# Fitting a minibinder to a Sel1 repeat family protein

The binder covered a mostly helical surface of a Sel1 repeat family protein from Pseudomonadota, where a patch of leucine, isoleucine and proline lay among charged and polar side chains.

Target sequence: MSLVSDTESENNEIKKAIDIVSQAFSDKDYGTALTLLKPLADLGIGEALGMLGLAYKTGSGVEPDGIKAVELLQKAVELGDVLAARNLALLYQFGMSNVEQNSEASKKYHQIAQKMGAKYGEFD

Starting binder, 63 residues: SSPLFPPDPEGREEAMRIIAKVARRAIRNGRDPDEVRELLSDSLSDFFTPEEAEEIYARAFSA

Structure prediction before any mutation:
Amino acid sequence: MSLVSDTESENNEIKKAIDIVSQAFSDKDYGTALTLLKPLADLGIGEALGMLGLAYKTGSGVEPDGIKAVELLQKAVELGDVLAARNLALLYQFGMSNVEQNSEASKKYHQIAQKMGAKYGEFD
Amino acid sequence: SSPLFPPDPEGREEAMRIIAKVARRAIRNGRDPDEVRELLSDSLSDFFTPEEAEEIYARAFSA
Repeated sequence: MSLVSDTESENNEIKKAIDIVSQAFSDKDYGTALTLLKPLADLGIGEALGMLGLAYKTGSGVEPDGIKAVELLQKAVELGDVLAARNLALLYQFGMSNVEQNSEASKKYHQIAQKMGAKYGEFD
Repeated sequence: SSPLFPPDPEGREEAMRIIAKVARRAIRNGRDPDEVRELLSDSLSDFFTPEEAEEIYARAFSA
């Protein structure tokens, strides 16, 4: 029986869920990945939004969809997901079938990712 | 790739437990239970039976 606070326990479960989803994507087990990922994204978990957005950008377990990818990645950026900002920069750098290439947007999200990386301790 | 995943019973139970705990966090942070049901409606119906979805809500809304 744990004496850990409910908030700490819930945060530990989110971390565990993200690890499970990451491993499932690495194994190309998209069914397992999406079973957790979509409900967590619906609940506003920033890392889940970023991973689901990346899934739509790359067509991993879902049909590629640039509009959905941008929407999900933008929400993740608003919640502090550095990788989502980098993925948006790449998406706008090259465009997708339903998202026009946009160098200014790409540069904007690249700068956001750099600032977030320094703030969250992520270095190149 | 069946939309009713994960296929193994232990994986499904773990997924349900995790989703319920994260939904409970949303309740603790001030979200209304009806809002949580609306947020999860489509994603849970894609991957879980109605009975499983109600169990997730029961765990999330208890205490």

The binder's first helix ran past target Glu10, Glu13 and Lys16 and covered target Leu36, Pro39 and Leu43. Its second helix lay along target Lys38, Pro39 and Asp42, while its N-terminal loop reached target Gly31 and Thr35.

Each candidate was made from the current lead, the best design up to that point, and compared with it. All structures here, and all gains, losses and neutral effects, were computational estimates rather than measurements. Residues belong to the binder unless marked as the target's.

## Ala15 to Leu

Ala15, in the first helix, rested against target Leu36 and was replaced by leucine. According to the structural model, this increased binding, and the candidate became the current lead.

Leu15 reached target Thr35 as well as Leu36, although Ile18 lost contact with target Ala17. The longer nonpolar side chain probably filled space that alanine's methyl group had left open.

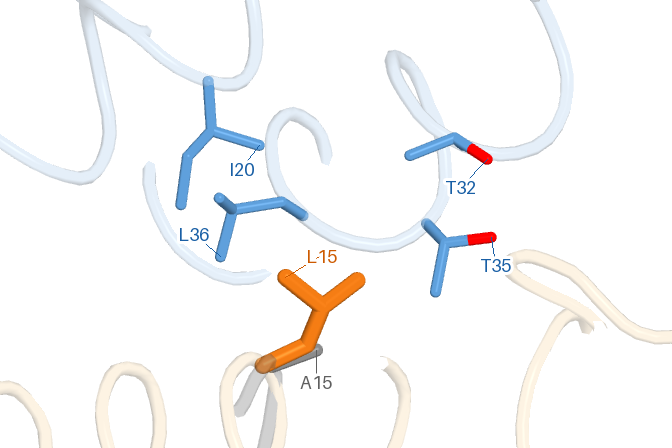
Ala15 to Leu, with the old side chain in gray, the new one in orange, and target Ile20, Thr32, Thr35 and Leu36 in blue. In every panel, a dashed line is a polar contact in that particular model; the description keeps to bonds found in a majority of the models.

## Phe5 to Arg, Pro6 to Phe and Leu39 to Val

Loop residues Phe5 and Pro6, lying against target Gly31 and Thr32 respectively, became arginine and phenylalanine. Leu39, which grazed target Asp42 from the second helix, became valine. Against the current lead, this candidate was predicted to bind far more weakly, and it was dropped.

Arg5 and Phe6 only skimmed the surface. Looser loop packing may have outweighed Val39's closer contact with target Asp42 and a new salt bridge from Asp46 to target Lys38.

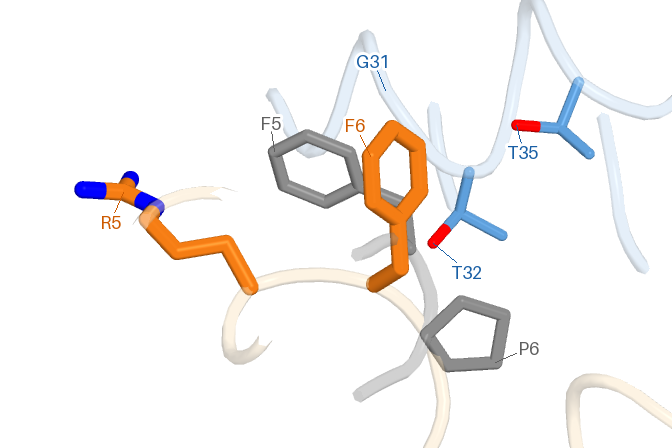
Phe5 to Arg and Pro6 to Phe near target Gly31, Thr32 and Thr35, with the old binder overlaid on the new pose.

## Pro6 to Ala

Pro6, against target Thr32, was next replaced on its own by alanine. On this prediction, the replacement would make binding weaker, so proline stayed.

Ala6 made no lasting contact with the target. Proline's ring probably supplied both a packing surface and a restraint on the loop's backbone.

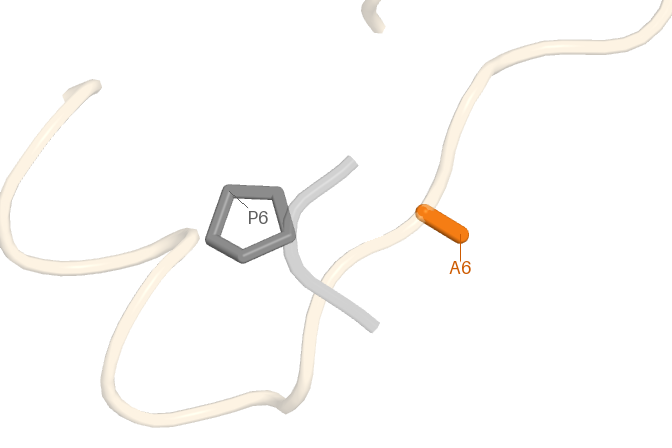
Pro6 to Ala, with the old binder overlaid on the new pose.

## Arg24 to Lys, Leu39 to Val and Asp46 to Glu

Arg24 in the first helix became lysine, and Asp46 in the second became glutamate; neither had consistently touched the target. Leu39, brushing target Asp42, became valine. The structural model indicated increased binding, and all three replacements were carried forward.

Glu46 formed a salt bridge with target Lys38, plausibly helped by its extra methylene, and Arg31 gained a hydrogen bond to the backbone of target Leu43. Lys24 remained unengaged, while Val39 lightly touched target Asp42 and Leu43. The new polar contacts may explain the gain, but no single replacement could be credited.

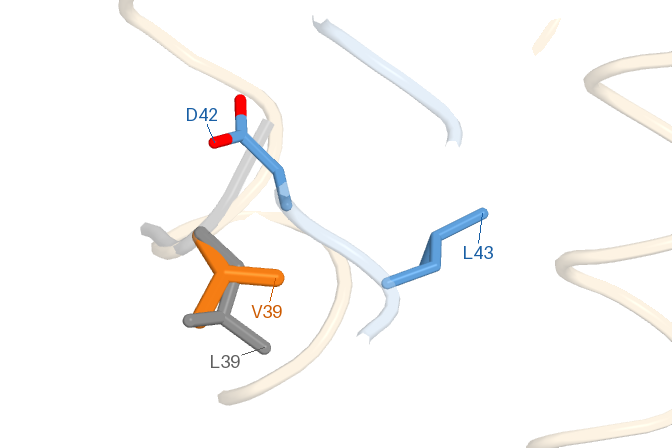
Leu39 to Val beside target Asp42 and Leu43.

## Leu4 to Ile

Leu4, a loop residue with no regular partner on the target, became isoleucine. Compared with the current lead, the candidate was expected to bind more weakly and was set aside.

Ile4 settled against target Gly31, while Phe5 lost its contact there. The isoleucine may have displaced a more useful aromatic contact.

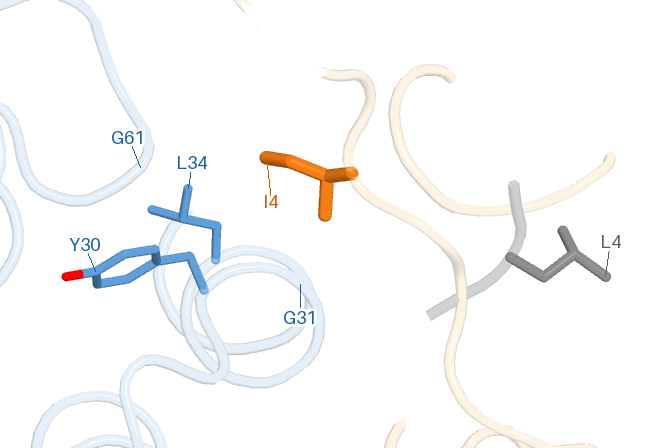
Leu4 to Ile near target Tyr30, Gly31 and Leu34, with the old binder overlaid on the new pose.

## Ile18 to Ala

Ile18, which met target Leu36 from the first helix, was shortened to alanine. By this prediction, binding would be far weaker, so isoleucine was retained.

Ala18 only brushed target Glu13 and Ala17, and the binder shifted. Phe5 and Lys21 found new partners, but Leu15 lost target Thr35 and Ile19 lost target Leu36. Isoleucine's bulk apparently helped seat the whole helix.

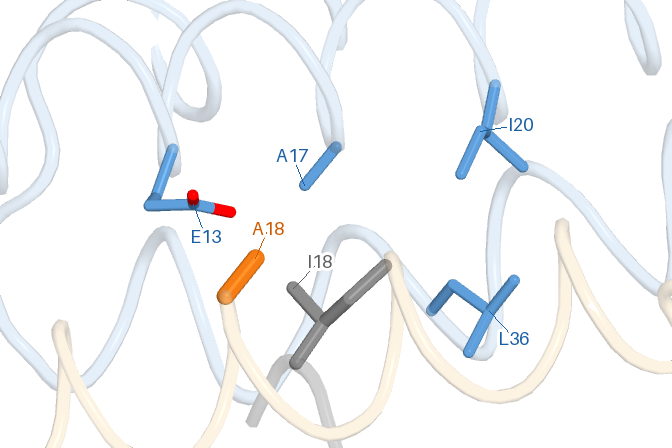
Ile18 to Ala among target Glu13, Ala17, Ile20 and Leu36.

## Ala26 to Gln

Ala26, late in the first helix and without a stable target contact, became glutamine. According to the model, the replacement increased binding, and this candidate became the current lead.

Gln26 hydrogen-bonded to the backbone of target Leu43, suggesting that its long, amide-tipped side chain supplied reach and polarity that alanine lacked. Elsewhere, Ile18 met target Lys16, Val39 closed against target Asp42, and Arg25 formed a salt bridge with target Asp6.

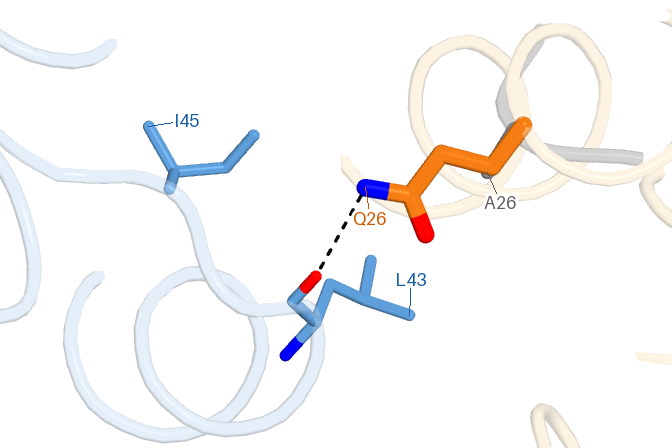
Ala26 to Gln beside target Leu43 and Ile45.

## Arg25 to Met

Arg25, in the first helix, was replaced by methionine. Besides its salt bridge, it had touched target Glu10 and hydrogen-bonded to target Ser9 and the backbone of target Asp6. Candidate and current lead were predicted to bind about equally, and arginine stayed.

Met25 kept only the contact with target Glu10, and Lys21 lost its salt bridge to target Glu13. These polar interactions may have been worth little because water competes for the same groups.

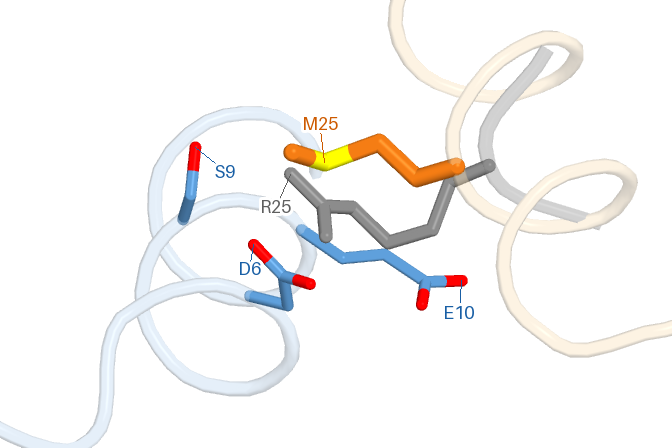
Arg25 to Met near target Asp6, Ser9 and Glu10.

## Arg12 to Ala, Ala23 to Val and Arg31 to Met

In the first helix, Arg12, which had no settled target contact, became alanine, and Ala23, against target Leu43, became valine. Loop residue Arg31, hydrogen-bonded to that leucine's backbone, became methionine. On this prediction, the combination would make binding much weaker, and it was discarded.

Val23 and Met31 both touched target Leu43, but the hydrogen bond was gone, as were contacts made by Pro6, Arg25 and Val39. The missing bond or crowding by valine could have contributed, though neither was isolated.

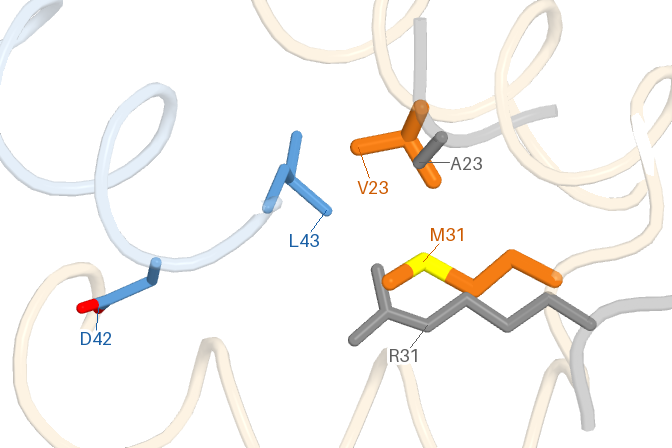
Arg31 to Met and Ala23 to Val beside target Asp42 and Leu43.

## Leu15 to Phe, Leu40 to Met and Ser43 to Val

Leu15, by now touching target Ile20, Thr35 and Leu36, became phenylalanine. In the second helix, Leu40, against target Pro39 and Leu43, became methionine. Ser43, which met target Lys38 and Pro39 and hydrogen-bonded to target Asp42, became valine. The model indicated a large decrease in binding, so the current lead stood.

The binder could not be placed reliably, leaving no contacts to interpret. Bulkier side chains may have crowded a close fit, and valine lacks serine's hydrogen-bonding hydroxyl.

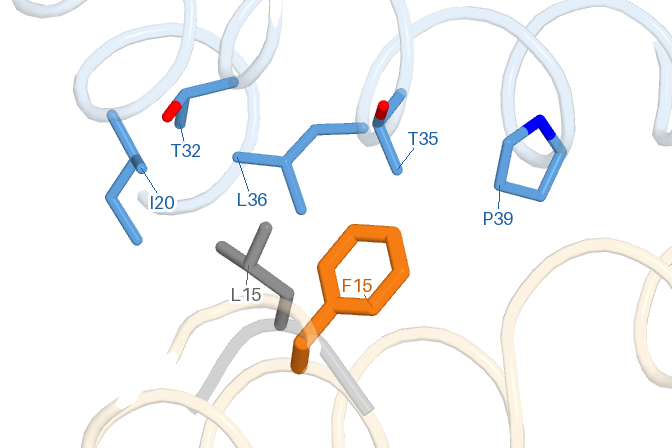
Leu15 to Phe with target Ile20, Thr35, Leu36 and Pro39.

## Ile19 to Val

Ile19, spanning target Leu36 and Pro39 from the first helix, was trimmed to valine. Set against the current lead, the candidate had about the same computed binding and was not adopted.

Val19 kept target Pro39 but lost target Leu36, and Arg25's salt bridge disappeared. Coverage of that leucine by Leu15 and Ile18 perhaps made the trimming tolerable.

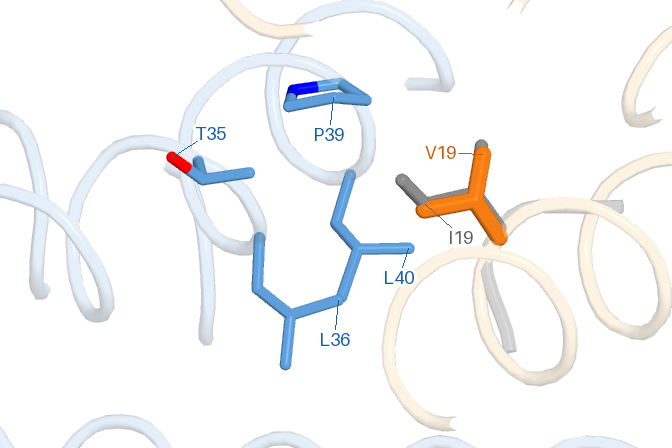
Ile19 to Val near target Leu36, Pro39 and Leu40.

## Val36 to Ile

Val36, in the second helix and just within reach of target Leu43, became isoleucine. As predicted here, binding would be essentially no different, so valine remained.

Ile36 sat more firmly against target Leu43, while Arg25 lost its salt bridge. Extra packing on an already well-covered leucine seemed to add little.

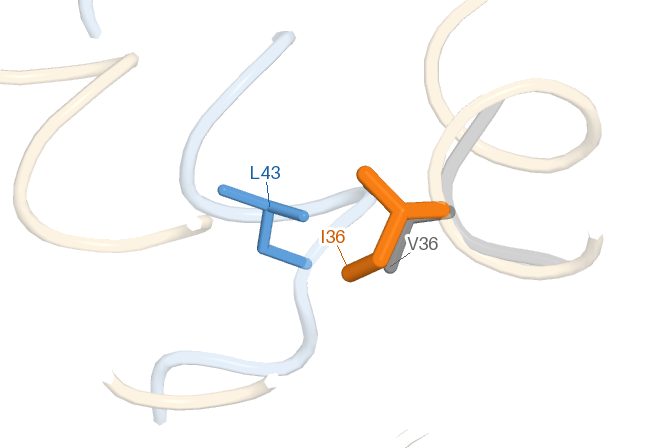
Val36 to Ile beside target Leu43.

## Glu46 to Pro

Glu46, the second helix's salt-bridge partner for target Lys38, became proline. According to the structural model, this decreased binding, and glutamate was kept.

Pro46 had no persistent target contact. The lost charge pair was a likely cause, although proline, which lacks a backbone amide hydrogen, may also have disturbed the helix.

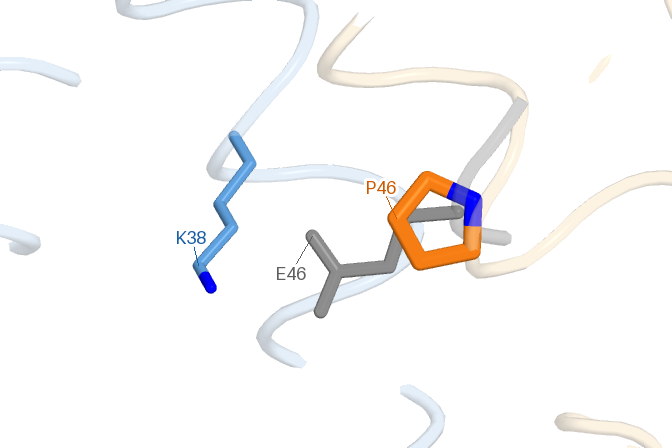
Glu46 to Pro beside target Lys38.

## Ile19 to Val, Ser43 to Asp and Leu44 to Ala

Ile19, Ser43 and the second helix's Leu44, all touching target Pro39, became valine, aspartate and alanine respectively. Relative to the current lead, the candidate was predicted to bind far more weakly and was rejected.

No dependable bound arrangement emerged. Because Val19 alone had been tolerated, suspicion fell on the other replacements or the combination. Asp43 might have repelled target Asp42, serine's former hydrogen-bond partner, while Ala44 offered less nonpolar surface.

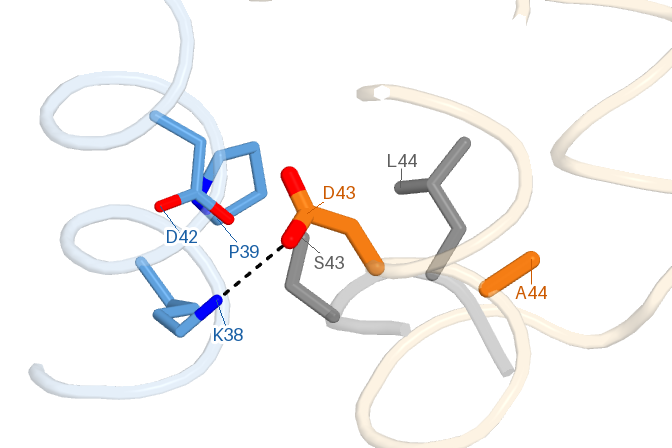
Ser43 to Asp and Leu44 to Ala with target Lys38, Pro39 and Asp42.

## Ile19 to Leu, Val22 to Phe and Phe47 to Ile

Ile19, on target Leu36 and Pro39, became leucine. Val22, nestled a turn away among target Leu40, Leu43 and Ile45, became phenylalanine. Phe47, covering target Leu34, Thr35 and Lys38 from the second helix, became isoleucine. On this prediction, binding would be far weaker, and none was kept.

The binder's position was too uncertain to assign contacts. All three side chains stayed hydrophobic, which suggested a problem of shape, perhaps excess bulk at position 22 or lost coverage at 47.

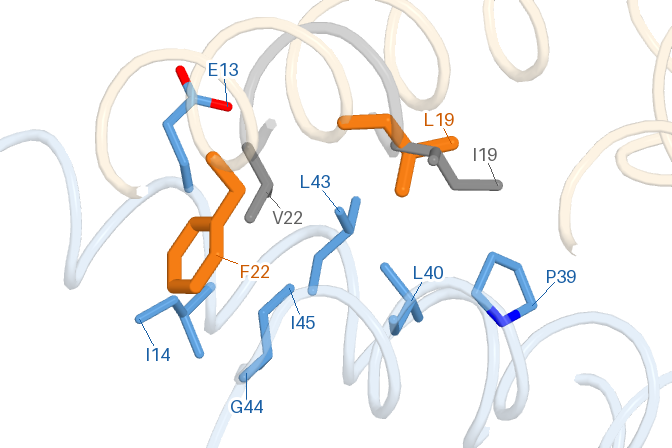
Val22 to Phe and Ile19 to Leu with target Pro39, Leu40, Leu43 and Ile45.

## Asn29 to Val

Asn29, glancing off target Glu10 at the end of the first helix, became valine. In the model, this left binding essentially unaffected, and the current lead was retained.

Val29 made no consistent contact, and Arg25 again lost its salt bridge. Neither of the old interactions appeared to contribute much.

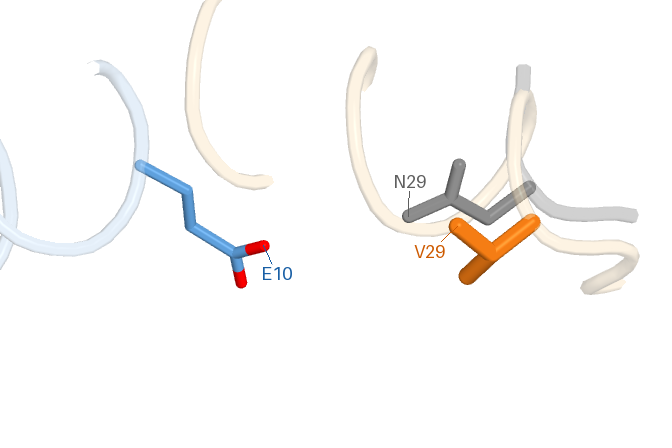
Asn29 to Val near target Glu10.

## The final design

The best design overall was the Ala26 to Gln candidate, which also carried Ala15 to Leu, Arg24 to Lys, Leu39 to Val and Asp46 to Glu. Its predicted binding was far better than the starting binder's, and its interface was modelled with confidence.

Final sequence: SSPLFPPDPEGREELMRIIAKVAKRQIRNGRDPDEVREVLSDSLSEFFTPEEAEEIYARAFSA

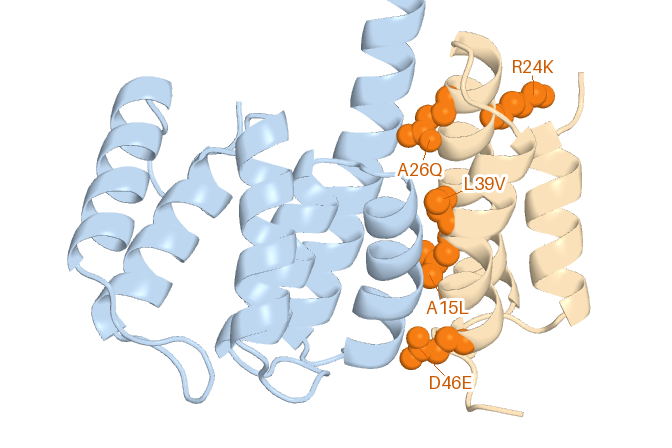
The final complex, with the target in pale blue, the binder in pale orange, and side chains that differ from the start as orange spheres.

## What this target wants from a binder

The predictions favored a closely fitted nonpolar core over target Leu36, Pro39 and Leu43. Leucine at binder position 15 and isoleucine at 18 each outperformed alanine, while position 19 accepted isoleucine or valine. Val22, Leu40, Leu44 and Phe47 completed the core, although they were only altered in combinations. In the loop, the models preferred Pro6, with Phe5 against target Gly31.

Around the core, they favored polar side chains able to reach particular partners: glutamine at 26 for the backbone of target Leu43 and, on less direct evidence, arginine at 31 for the same backbone, serine at 43 for target Asp42, and glutamate at 46 for target Lys38. Arg25's salt bridge to target Asp6 seemed dispensable.

The predictions argued against alanine at 6 or 18, isoleucine at 4 and proline at 46. More tentatively, they discouraged larger aromatic residues at 15 or 22 and a negative charge facing target Asp42.